# Fitting a minibinder to a PRC-barrel protein

Exposed β-strands pose a chemical problem: their backbones offer hydrogen bonds, while their side chains mix oily groups with charges. A partner must complement both to repay the cost of displacing water. Here a 72-residue minibinder meets such a site on a PRC-barrel domain-containing protein from Methanosarcinales. All structures and binding effects are computed, not measured, and could be mistaken.

Target: MRAELTSLFGLNVYTNAGVYVGKLQDLVIDIEDQKITGLAISDINRELFDLTSRGVIIPYRWVITAADIIIVRDVIQRYKKRKED

Starting binder: STEYYAVVEDKGKFYYVIVDNLNDPDGPITVRPATEAEIADLLSRPKSDRVRAPGGPLPPNIDEEIPPDDLQ

Structure prediction before any mutation:
């Protein structure tokens, strides 16, 4: 079965701890390295991201599952917890 | 399994990319030059319906703010 990569746009993104991250807006592909490098996220969860930007890029290597929902490693949560301690 | 594809513009050149496994973040994707028909199809679409290559303004990338050693 074949599908366009753009069919992933608009999917919700969560951590594997069940925390909402945002909505997939775009993918970043490095042609020279032949890899997907990033997820461009919109509607970002401001509890996770202390940013004023409309979006954020997270590394594609954090992806665990991408199907009808995108699940990423909870690195953001673990980083935030360490910083607060 | 589902094979994903896109036509991507990078630095004025067009490529056809194939992703065999979205769930393998370290896996390479297949890249070849796009055909004239594939380019024409891409250009007939709104720009919002295109996959981005690195170039132009991007949102902040948080990878540089989180040490890699915390990625267990």
């Amino acid at each position: 079965m074949r599908a366009e990569l753009t069919s992933l746009f608009g999917l919700n993104v969560y951590t594997n701890a069940g925390v909402y991250v945002g909505k997939l807006q775009d993918l970043v592909i490095d042609i020279e390295d032949q890899k997907i490098t990033g997820l461009a996220i919109s509607d970002i969860n401001r509890e996770l991201f202390d940013l004023t930007s409309r979006g954020v890029i997270i590394p594609y290597r954090w992806v665990i599952t991408a199907a009808d929902i995108i699940i990423v490693r909870d690195v953001i949560q673990r980083y935030k917890k360490r910083k607060e301690d | 399994s589902t094979e994903y594809y896109a036509v991507v513009e990078d630095k004025g050149k067009f490529y056809y990319v194939i992703v065999d496994n979205l769930n393998d973040p370290d896996g390479p994707i297949t890249v070849r030059p796009a055909t004239e028909a594939e380019i024409a199809d891409l250009l007939s679409r709104p720009k919002s319906d295109r996959v981005r290559a690195p170039g132009g303004p991007l949102p902040p990338n948080i990878d540089e703010e989180i040490p890699p050693d915390d990625l267990q």

Every mutation is in the binder, and each mutant is made from, and compared with, the best design so far.

## 1. p.Ser48Lys and p.Glu64Tyr

In the binder's loops, Ser48 grazes target Phe9 and Glu64 has no lasting partner. Do these mutations strengthen or weaken the complex?

Prediction: They strengthen it, and both carry forward.

Lys48 remains peripheral, while Tyr64 rests against target Val56 and Tyr79 and pairs backbones with Ile57. The ring may anchor a rearranged loop, though its contribution is not isolated.

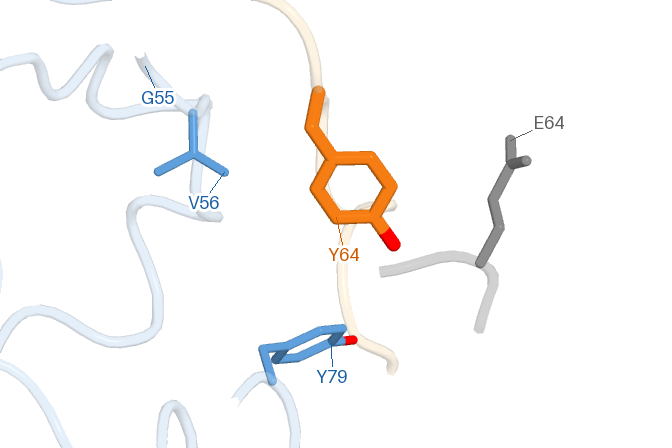
p.Glu64Tyr with the old binder overlaid on the new pose: old side chain gray, new orange, and target Gly55, Val56 and Tyr79 blue. Dashes in these pictures mark polar contacts in a single prediction; the text follows the consensus of the predictions, so the two can differ.

## 2. p.Asp10Gln and p.Asp49Phe

Binder Asp10, in the first strand, touches target Ile31; loop residue Asp49 skims target Thr6 and Phe9. How do these mutations alter recognition?

Prediction: Recognition is essentially unchanged, and neither is kept.

Gln10 adds a hydrogen bond to the target's Ile31 backbone without evident benefit. Phe49 stays marginal, probably burying little surface.

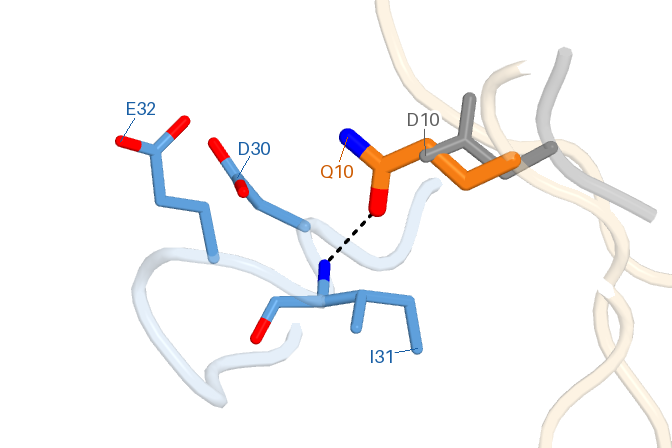
p.Asp10Gln beside target Asp30, Ile31 and Glu32.

## 3. p.Glu3Asn and p.Leu22Asp

Binder Glu3 pairs backbones with the target's first strand and forms a salt bridge with its Arg2. Loop residue Leu22 touches target Leu8 and Ala66. Should we expect these mutations to improve the binder?

Prediction: No, expect a decline.

Asn3 keeps the pairing but loses the salt bridge, and Asp22 disengages. Either lost charge attraction or lost hydrophobic contact could be responsible.

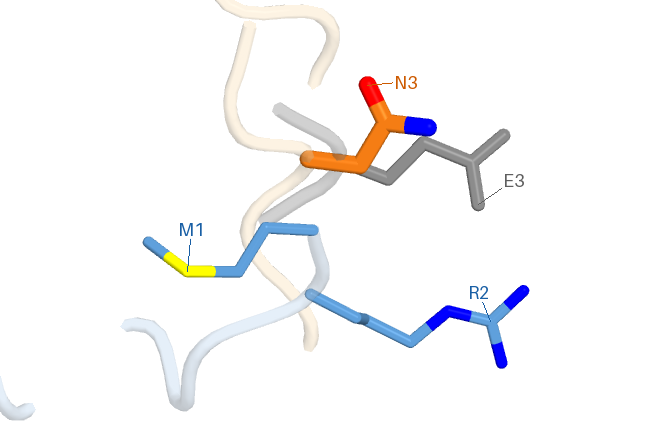
p.Glu3Asn beside target Met1 and Arg2.

## 4. p.Tyr15Thr

Tyr15, in the binder's second strand, lies against target Ile31. What consequence would you predict for target engagement?

Prediction: Probably much weaker engagement.

Thr15 makes no lasting contact, and binder Asp10 also leaves target Ile31. Threonine seems too short to cover this hydrophobic side chain.

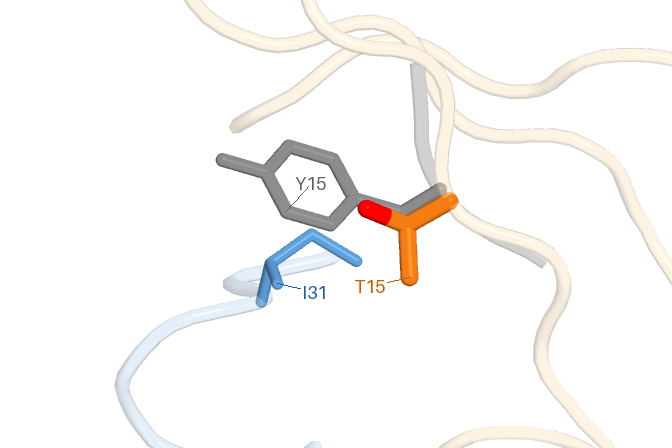
p.Tyr15Thr beside target Ile31.

## 5. p.Asn23Phe and p.Asp69Met

In the binder's loops, Asn23 touches target Thr65 and hydrogen-bonds to the Ala66 backbone; Asp69 brushes target Pro59, Arg61 and Trp62. Does this mutant enhance binding?

Prediction: No, it reduces binding.

Phe23 touches the same residues but cannot make that hydrogen bond, a plausible cost. Met69 stays peripheral.

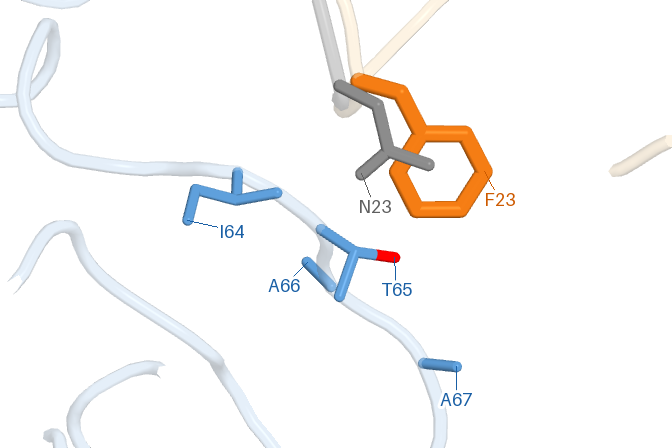
p.Asn23Phe beside target Ile64, Thr65, Ala66 and Ala67.

## 6. p.Ala6Lys

Ala6, in the binder's first strand, sits against target Leu5. Is this mutation neutral for binding?

Prediction: No, it is detrimental.

Lys6 reaches target Thr6 as well as Leu5, but some distant contacts disappear. A long, charged side chain may fit poorly beside leucine.

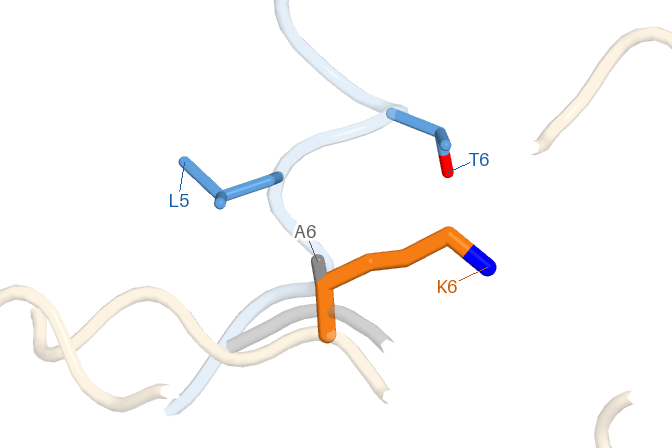
p.Ala6Lys beside target Leu5 and Thr6.

## 7. p.Tyr4Thr and p.Tyr16Gln

On the binder's strands, Tyr4 covers target Ala3, Leu5 and Leu8, while Tyr16 hydrogen-bonds to target Arg2. Do these mutations strengthen or weaken the complex?

Prediction: They weaken it.

Thr4 misses target Leu8, and Gln16 loses the hydrogen bond. Both replacements may lack tyrosine's reach.

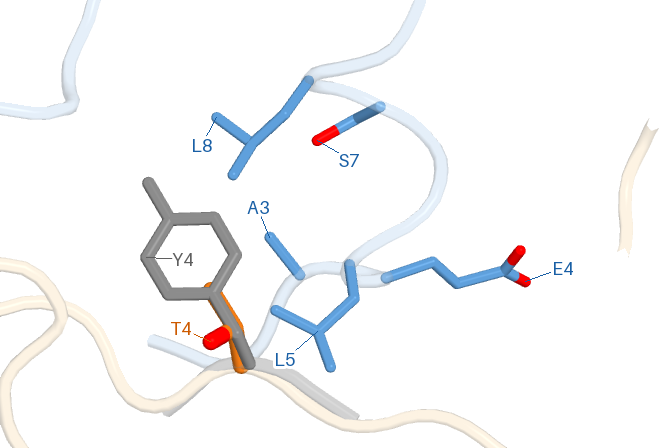
p.Tyr4Thr beside target Ala3, Leu5 and Leu8.

## 8. p.Val8Ala, p.Tyr15Leu and p.Arg50Gln

Binder strand residues Val8 and Tyr15 meet target Ile31; loop residue Arg50 skims target Phe9 and Asp26. How does recognition change?

Prediction: Recognition worsens greatly.

Leu15 still touches target Ile31, but Ala8 and Gln50 lack stable contacts and the binder shifts. Thinner packing around Ile31 is a possible cause.

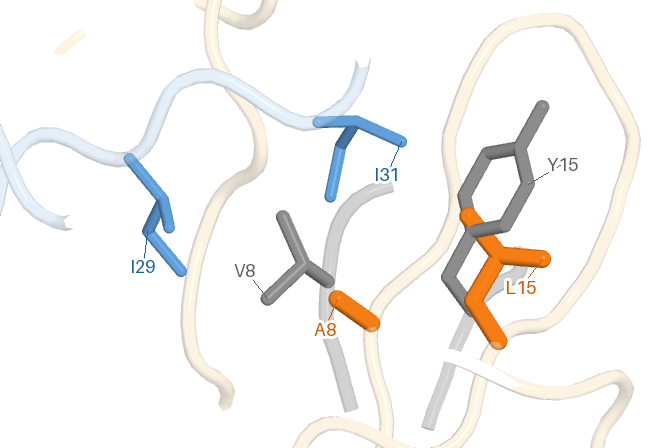
p.Val8Ala and p.Tyr15Leu beside target Ile29 and Ile31.

## 9. p.Val8Asn and p.Arg52Ala

Binder Val8 contacts target Ile31, while the backbone of loop residue Arg52 bonds to target Asp26, Leu27 and Ile29. If we introduce these mutations, should the binder improve?

Prediction: No, expect a decline.

Asn8 only grazes its partner, and Ala52 loses those bonds. Alanine has the same backbone groups, so the loop probably moves; either mutation could contribute.

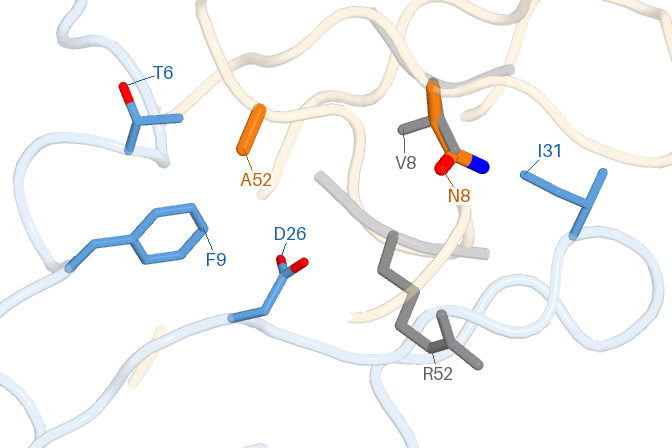
p.Arg52Ala and p.Val8Asn, with the old binder overlaid on the new pose, beside target Thr6, Phe9, Asp26 and Ile31.

## 10. p.Tyr4Val and p.Ile29Thr

Binder Tyr4 covers target Ala3, Leu5 and Leu8. Binder Ile29, in a loop, touches target Ile29, Gln34 and Lys35, pairing backbones with Gln34. What do you predict for engagement?

Prediction: Probably much weaker engagement.

Val4 retains only target Leu5, while Thr29 loses the pairing and its contact with target Ile29. Losses at separate patches may add up.

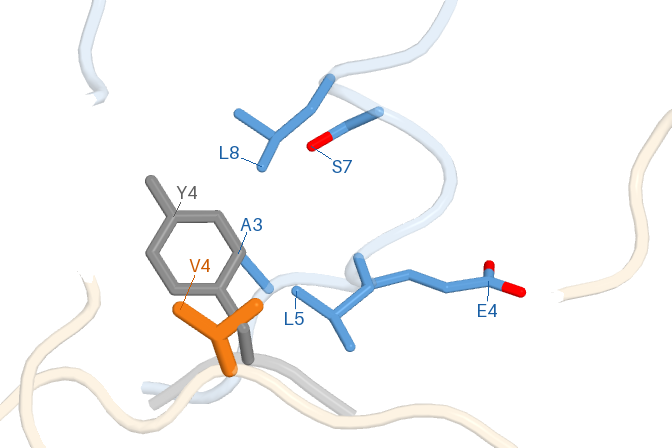
p.Tyr4Val beside target Ala3, Leu5 and Leu8.

## 11. p.Tyr5Leu, p.Ala6Phe and p.Tyr16Pro

Binder Tyr5 pairs backbones with target Ala3 and Leu5; binder Ala6 and Tyr16 meet target Leu5 and Arg2, respectively. Does this mutant enhance binding?

Prediction: No, it sharply reduces binding.

No reliable bound arrangement emerges, so contacts cannot explain the result. Proline may disrupt the second strand, or phenylalanine may crowd the first.

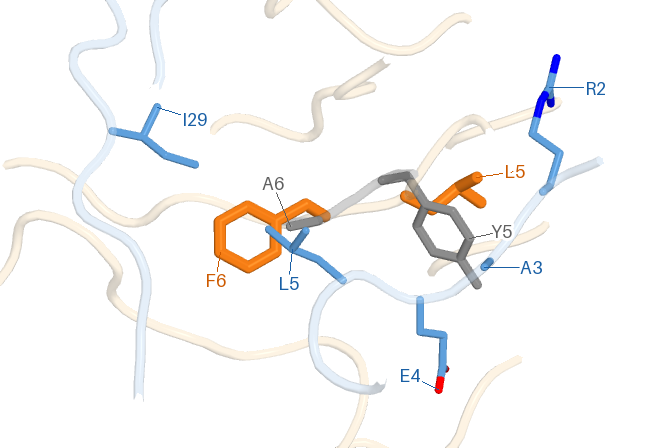
p.Tyr5Leu and p.Ala6Phe with target Arg2, Ala3, Glu4, Leu5 and Ile29.

## 12. p.Thr2Ser and p.Arg45Glu

Binder Thr2 brushes the target's amino terminus, and loop residue Arg45 forms a salt bridge with target Glu4. Is this change neutral for binding?

Prediction: No, it is detrimental.

Ser2 remains marginal, while Glu45 loses the bridge. Charge reversal near an acidic partner seems the likelier cause.

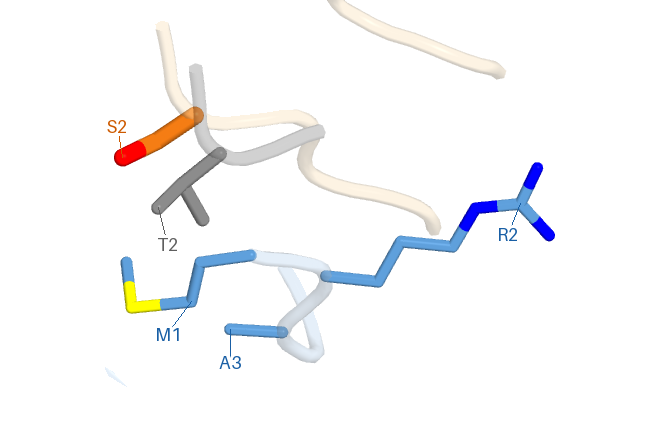
p.Thr2Ser beside target Met1, Arg2 and Ala3.

## 13. p.Pro54Lys

Pro54, in a binder loop, rests on target Val28 and Asp30. Does lysine strengthen or weaken the complex?

Prediction: It strengthens the complex and carries forward.

Lys54 pairs backbones with target Ile29 and forms a salt bridge with Asp30. Lysine supplies a backbone NH and a positive charge, both absent from proline, and both plausibly help.

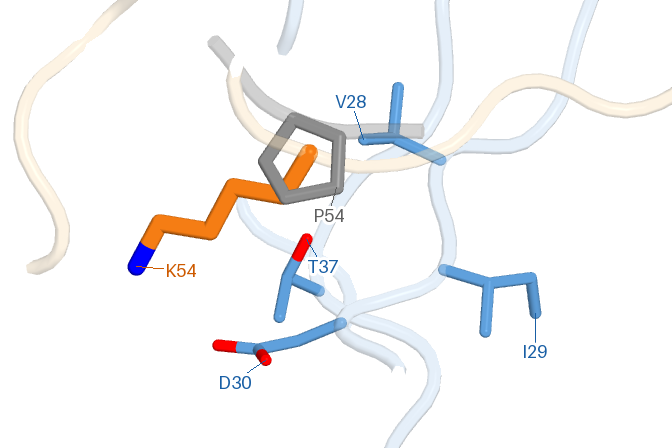
p.Pro54Lys beside target Val28, Ile29 and Asp30.

## 14. p.Asn23Asp and p.Ile29Val

Binder Asn23 bonds to the target's Ala66 backbone, and binder Ile29 pairs with target Gln34. How do these mutations alter recognition?

Prediction: Recognition is about the same, and this mutant is set aside.

Both interactions survive, suggesting that similarly shaped side chains suffice here.

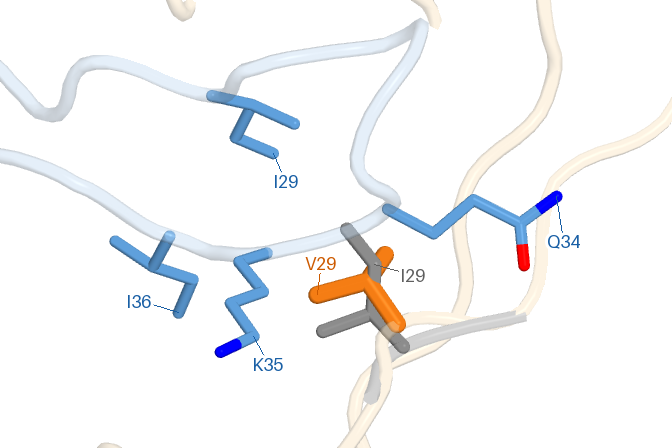
p.Ile29Val beside target Ile29, Gln34, Lys35 and Ile36.

## 15. p.Ile29Val, p.Val31Arg and p.Arg52Ser

Binder Ile29 and third-strand Val31 touch target Gln34, with Val31 also meeting target Ile31. Binder Arg52 forms a salt bridge with target Asp26 and pairs backbones with Leu27 and Ile29. Should we expect improvement?

Prediction: Yes, improvement is expected, and all three carry forward.

Val29 keeps its backbone pairing, and Arg31 adds hydrogen bonds to target Gln34 and the Ile31 backbone. Ser52 preserves its pairing and hydrogen-bonds to target Asp26. This polar network may explain the gain, but no mutation earns sole credit.

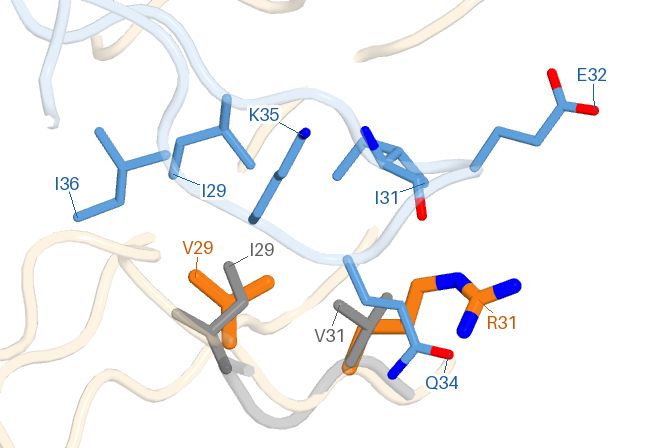
p.Ile29Val and p.Val31Arg beside target Ile31, Gln34 and Lys35.

## 16. p.Tyr15Ser, p.Arg31Lys and p.Val51Arg

Binder Tyr15 and Arg31 contact target Ile31, with Arg31 also bonding to target Gln34. Loop residue Val51 nestles against target Phe9, Leu27 and Ile29. What do you predict for engagement?

Prediction: Probably much weaker engagement.

Ser15 scarcely reaches its partner, and Lys31 loses the hydrogen bond to target Gln34. Arg51 trades target Leu27 and Ile29 for a salt bridge with Asp26. Lost hydrophobic packing probably outweighs that attraction.

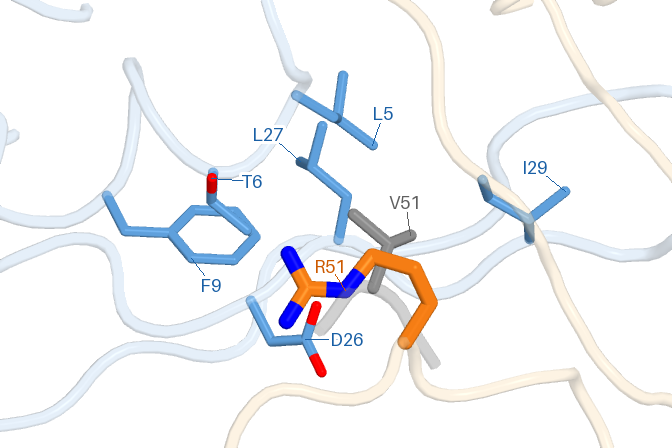
p.Val51Arg beside target Phe9, Asp26, Leu27 and Ile29.

## What this target wants

The best design overall is mutant 15, predicted to bind far better than the start. It carries p.Ile29Val, p.Val31Arg, p.Ser48Lys, p.Arg52Ser, p.Pro54Lys and p.Glu64Tyr.

Final binder: STEYYAVVEDKGKFYYVIVDNLNDPDGPVTRRPATEAEIADLLSRPKKDRVSAKGGPLPPNIDYEIPPDDLQ

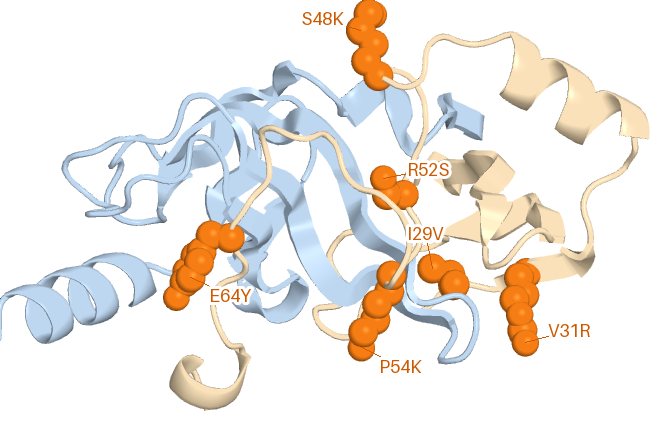
The final complex, with the target pale blue, the binder pale orange and side chains that differ from the start as orange spheres.

The predictions favor backbone pairing through binder positions 3, 5, 29, 52, 54 and 64, supported by hydrophobic packing. Single mutations argue for a large ring at 15, a small side chain at 6 and lysine over proline at 54. Combined mutations suggest, less firmly, tyrosines at 4, 16 and 64, aliphatic residues at 8, 22, 29 and 51, and hydrogen-bonding side chains at 23, 31 and 52.

They also favor matched charges, with binder Glu3, Arg45 and Lys54 facing target Arg2, Glu4 and Asp30. They discourage thinning the cover over target Leu8 and Ile31, placing charges against oily patches, or introducing proline into a binder strand.